# Swaps in a minibinder against ribosomal RNA small subunit methyltransferase E

The target is ribosomal RNA small subunit methyltransferase E.

Target sequence: MNLVGPPTDLVAHALVDSLGALAADDELTRHLWTARRLKAGTAVSVTDGAGSWRLARLGAPGELIPDGAVQSVATPDPVSVAFAPVKGERPEWCVQKLTEVGVDRIVVLQTDRSVVRWKGDRGRGQVAKLARVAKAALEQCRRVWLPTIVGPCTLDELIGSVESVTDLVVDRPWVRADGSGRQASTEDRSLLIGPEGGFTPREQSLVTEAISLGPHVMRAETAAMVGGAQLVALREYGERGDHGELSSGVTLH

Starting binder sequence: MSEKERERERILKKLERLLKQIERAAKELKNQVKKYKKDIKKFKKSDDDDDKDDLKLILEFDPDSIKLGARRLKRLVEEFEEAAEALQ

Every structure and outcome here is a computed prediction, and none comes from a measurement.

## Lys35Arg + Phe61His + Arg72Lys

Binder Lys35 forms a salt bridge with target Asp167, Phe61 rests on target Ala128 and Arg132, and Arg72 touches target Trp145 and hydrogen-bonds to Leu146 and Thr148. What does swapping all three do?

Result: A predicted gain, and this mutant becomes the working design. Arg35 hydrogen-bonds to the backbone of target Val165, His61 keeps Ala128, and Lys72 trades Thr148 for target Ala50. The new backbone bond may contribute, but no swap can be credited alone.

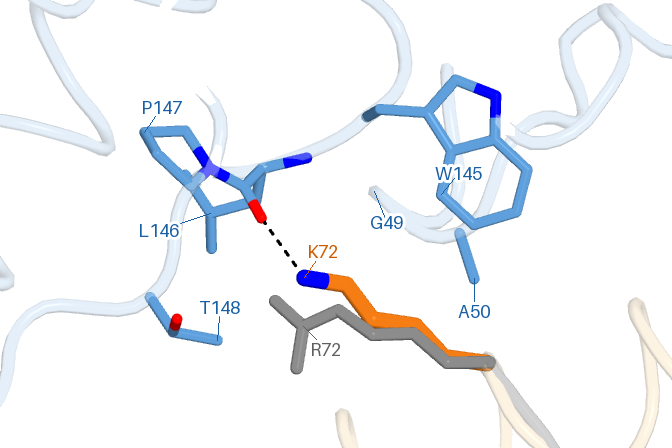
Arg72Lys near target Ala50, Trp145, Leu146 and Thr148, with the old side chain gray, the new one orange and target residues blue. Here and below, any dashes link polar atoms that lie close in one sampled model; some don't hold up in repeat predictions, and the text doesn't count them.

## Leu68His + Glu79Lys

Binder Leu68 lies against target Gly49 and Leu146, while Glu79 touches target Ala74 and hydrogen-bonds to Thr75. How do histidine and lysine fare here?

Result: The pair is predicted to be harmful and is dropped. His68 contacts target Leu15 and Leu146, but Lys79 only grazes Thr75. The lost hydrogen bonds are a plausible cause.

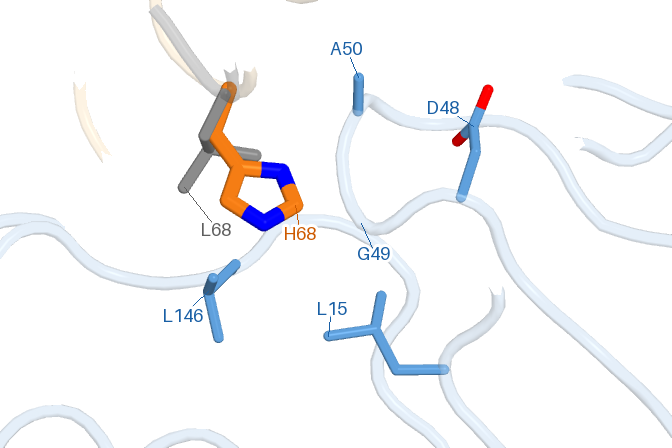
Leu68His near target Leu15, Gly49 and Leu146.

## Glu79Lys

Binder Glu79 hydrogen-bonds to both the backbone and side chain of target Thr75. What happens when its charge reversal is the only swap?

Result: This mutant is predicted to bind more weakly, so Glu79 stays. Lys79 leaves Thr75 and merely brushes target Ser72. The site probably needs a hydrogen-bond acceptor, which lysine's side chain lacks.

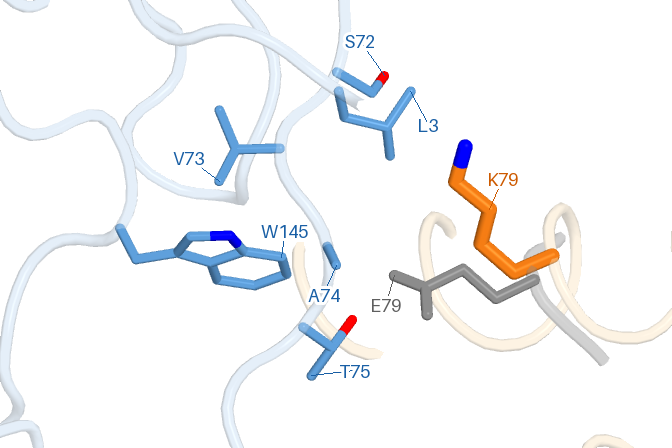
Glu79Lys near target Ser72, Ala74 and Thr75.

## Leu68Pro

Binder Leu68 meets target Gly49 and Leu146 from the second helix. What does proline do there?

Result: A large predicted loss, and the swap is discarded. Pro68 makes no lasting target contact. Lacking a backbone amide hydrogen, proline probably disturbs the helix as well as removing hydrophobic packing.

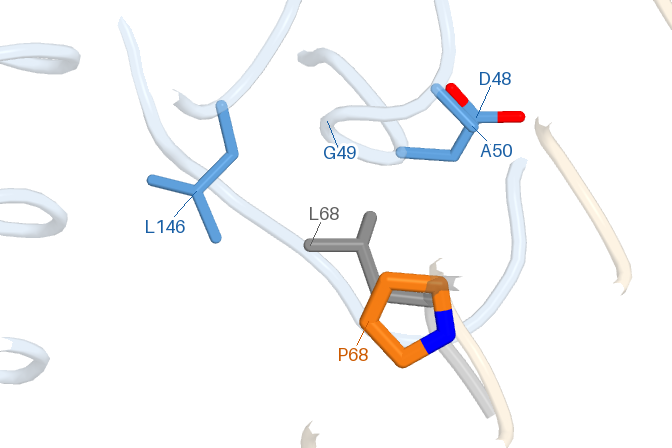
Leu68Pro near target Gly49 and Leu146.

## Ala26Lys + Gln32Val

In the binder's first helix, Ala26 has no stable target contact and Gln32 touches target Asp167. How does the design respond to swapping both?

Result: The pair is predicted to be harmless, but brings no gain and is not kept. Lys26 stays off the target and Val32 still touches Asp167, suggesting that this contact does not require glutamine's amide.

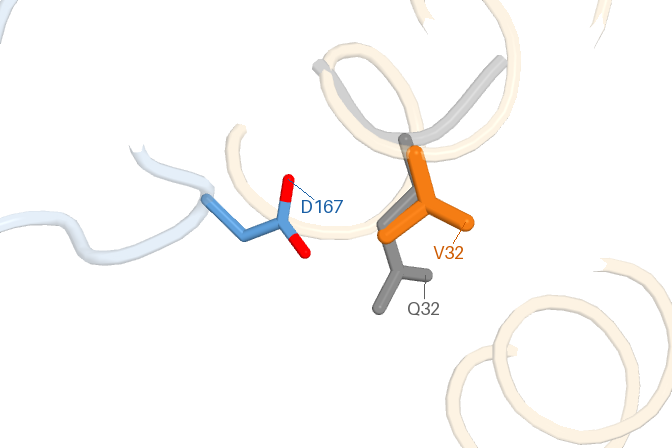
Gln32Val beside target Asp167.

## Glu28Lys + Arg35Met

Binder Glu28 forms a salt bridge with target Arg105, touches Leu168 and hydrogen-bonds to the Val169 backbone. Binder Arg35 contacts target Arg124 and Val165. What follows from replacing them?

Result: These swaps are expected to hurt, and the working design stands. Lys28 touches only target Asp167, and Met35 scarcely reaches Arg124. Losing the salt bridge and backbone bonds probably matters, though each swap's share is unknown.

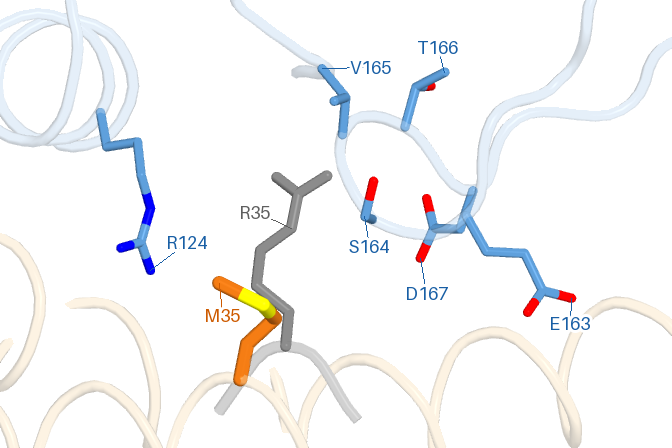
Arg35Met near target Arg124, Val165 and Asp167.

## Ile58Val

Binder Ile58, in the second helix, sits against target Asp121 and Arg124. Does a slightly shorter side chain matter?

Result: Predicted binding is about the same, and Ile58 stays. Val58 keeps Arg124 but loses Asp121, so that particular contact appears to add little.

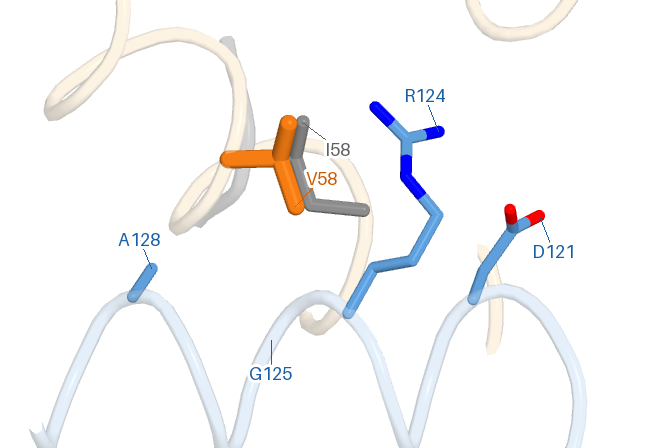
Ile58Val near target Asp121 and Arg124.

## Arg24Asn + Leu68Phe

Binder Arg24 touches target Pro78 and Val169 and pairs with Asp171, close to the target's positive Arg105. Binder Leu68 contacts target Gly49 and Leu146. What do an amide and an aromatic ring bring?

Result: The mutant is predicted to bind more tightly and becomes the working design. Asn24 keeps Val169 and hydrogen-bonds to Asp171, while Phe68 lies against target Leu15 and Leu146. Less repulsion from Arg105, fuller hydrophobic packing or both could be responsible.

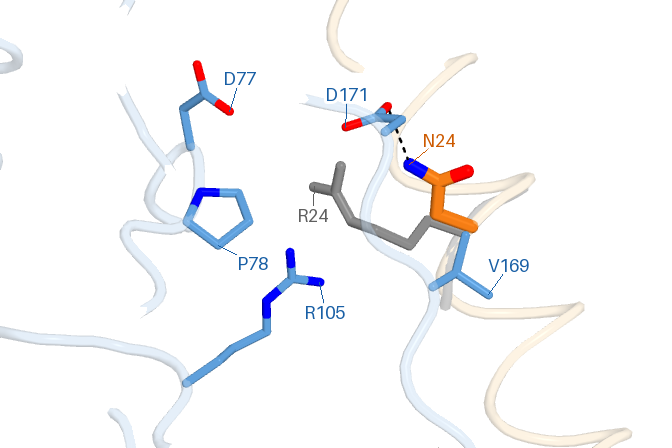
Arg24Asn near target Arg105, Val169 and Asp171.

## Ala70Lys

Binder Ala70, in the second helix, has no lasting contact with the target. What is the effect of lysine here?

Result: The swap is predicted to be helpful and is carried forward. Lys70 has no steady target partner either, so its own contacts do not explain the gain. A salt bridge appears between binder Glu60 and target Arg132, hinting at an indirect effect.

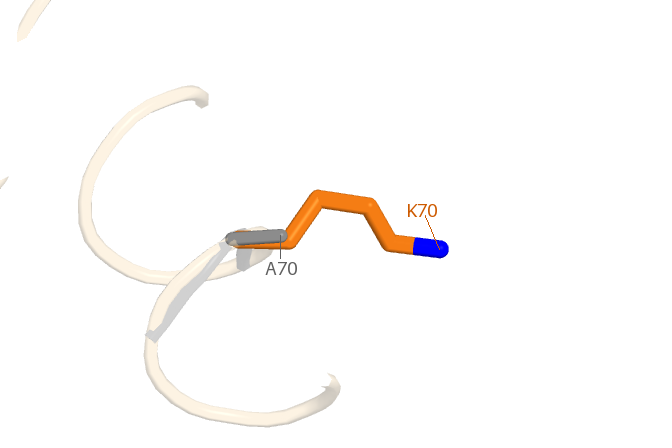
Ala70Lys, with no target residue close enough to be drawn.

## Gln32Arg + Leu57Gln + Glu79Arg

Binder Gln32 touches target Asp167, Leu57 rests on target Gly125 and Lys129, and Glu79 bonds to target Thr75. How does this combination fare?

Result: A predicted loss, so none is kept. Arg32 retains Asp167, and Gln57 keeps Lys129 and hydrogen-bonds to target Arg132. Arg79 leaves Thr75 for target Met1. That echoes Glu79Lys and may explain the loss, although the other swaps could contribute.

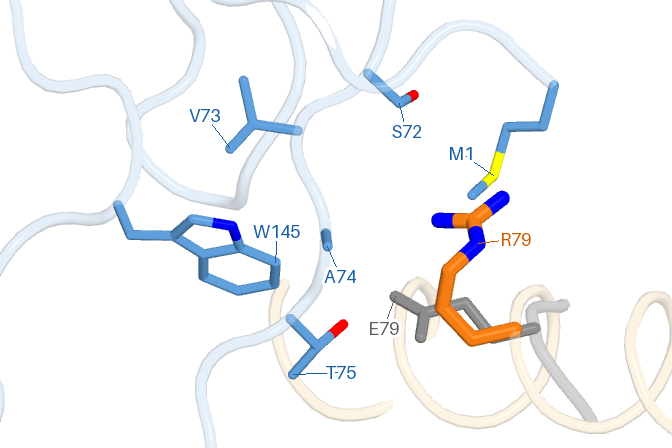
Glu79Arg near target Met1, Ala74 and Thr75.

## Gln32Asn + Asp54Glu + Arg75Ile

Binder Gln32 meets target Asp167, Asp54 meets target Asp121 and Arg122, and Arg75 lies against target Trp145. What comes of changing them together?

Result: The combination is predicted to be harmful and is set aside. All three new residues keep those partners, so the contacts offer no clear explanation, though binder Glu79 loses its packing against target Thr75.

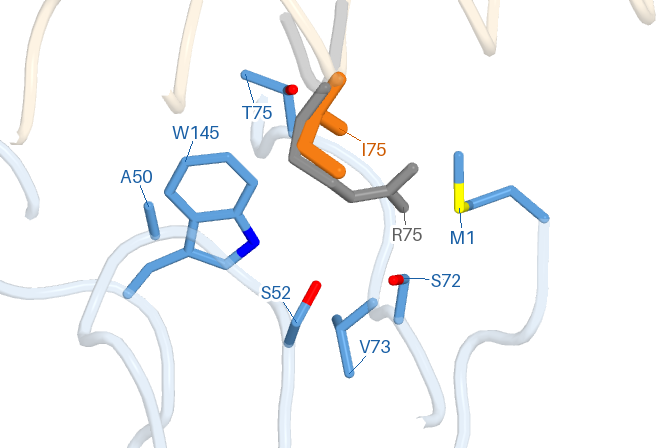
Arg75Ile near target Val73, Thr75 and Trp145.

## Phe68Leu + Leu76Ala

Binder Phe68 now contacts target Leu15, Gly49 and Leu146, and Leu76 touches target Thr75. What happens when both shrink?

Result: Little change is predicted, and the working design stays. Leu68 loses Leu15, and Ala76 has no steady contact. Both lost contacts seem dispensable, unless changes elsewhere compensate, such as a new salt bridge from binder Lys27 to target Glu163.

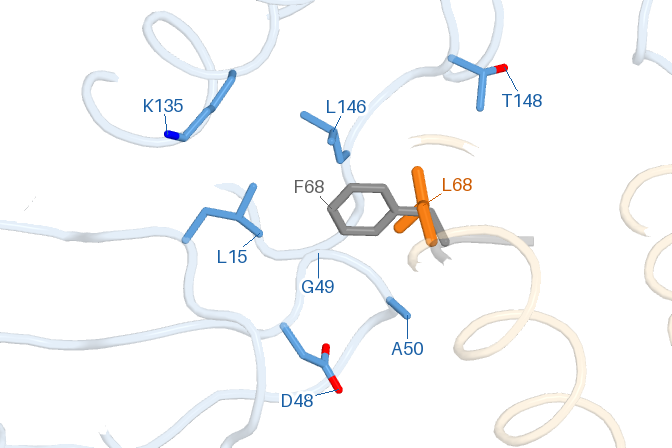
Phe68Leu near target Leu15, Gly49 and Leu146.

## Asn24Tyr + Leu55Asn + Ile58Trp

Binder Asn24 hydrogen-bonds to target Asp171, Leu55 touches target Asp121, and Ile58 touches target Asp121 and Arg124. How do two large rings and an amide compare?

Result: Weaker binding is predicted, and the mutant is dropped. Tyr24 touches target Val169 and Asp171 without the hydrogen bond, Asn55 hardly reaches Asp121, and Trp58 keeps isoleucine's partners. The missing bond, reduced packing or added bulk could each contribute.

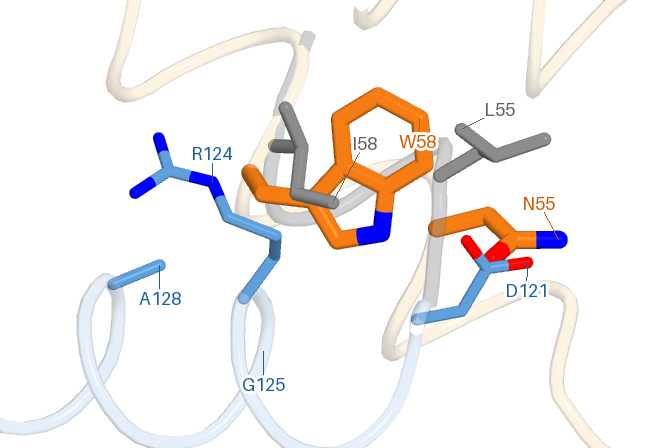
Ile58Trp + Leu55Asn near target Asp121 and Arg124.

## Glu28Ile + Lys72Ile + Glu79Leu

Binder Glu28 engages target Arg105 and Val169, Lys72 touches target Trp145 near Arg105, and Glu79 bonds to target Thr75. What if all three become hydrophobic?

Result: This is expected to hurt greatly, and the swaps are discarded. Ile28 touches only target Asp167, Ile72 meets target Ala50 and Trp145, and Leu79 touches Thr75 without hydrogen bonding. Nonpolar contact probably cannot replace the glutamates' polar bonds, though no swap is tested alone here.

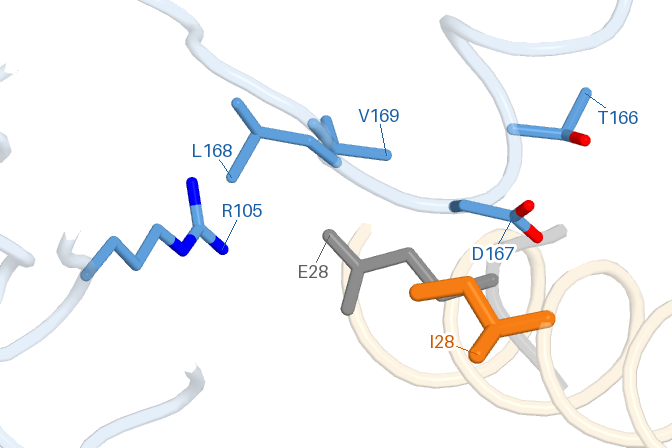
Glu28Ile near target Arg105, Asp167 and Val169.

## What does this target want from a binder?

The best design carries Arg24Asn + Lys35Arg + Phe61His + Leu68Phe + Ala70Lys + Arg72Lys, a large predicted gain over the start.

Final binder sequence: MSEKERERERILKKLERLLKQIENAAKELKNQVKRYKKDIKKFKKSDDDDDKDDLKLILEHDPDSIKFGKRKLKRLVEEFEEAAEALQ

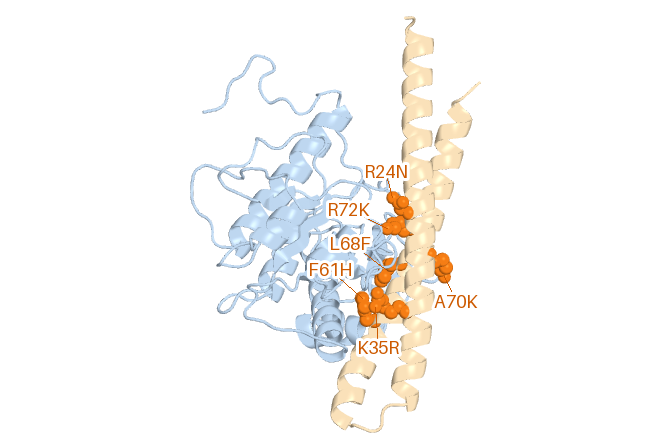
The whole final complex, with the target pale blue, the binder pale orange and side chains that differ from the start as orange spheres.

On the binder's first helix, the predictions favor polar side chains with specific partners: glutamate at 28 for target Arg105 and the Val169 backbone, arginine at 35 for the target Val165 backbone and Asp167, and neutral asparagine at 24 for target Asp171. These preferences all come from combined swaps and remain tentative.

On the second helix, they most clearly favor glutamate at 79, accepting hydrogen bonds from target Thr75. Leucine or phenylalanine suits position 68, against target Leu146, and isoleucine or valine suits 58, against target Arg124. Lysine is favored at 70, apparently indirectly, while positions 26, 32 and 76 seem to allow some variation.

The predictions argue against proline at 68, and against replacing the glutamates at 28 and 79 with positive or hydrophobic side chains.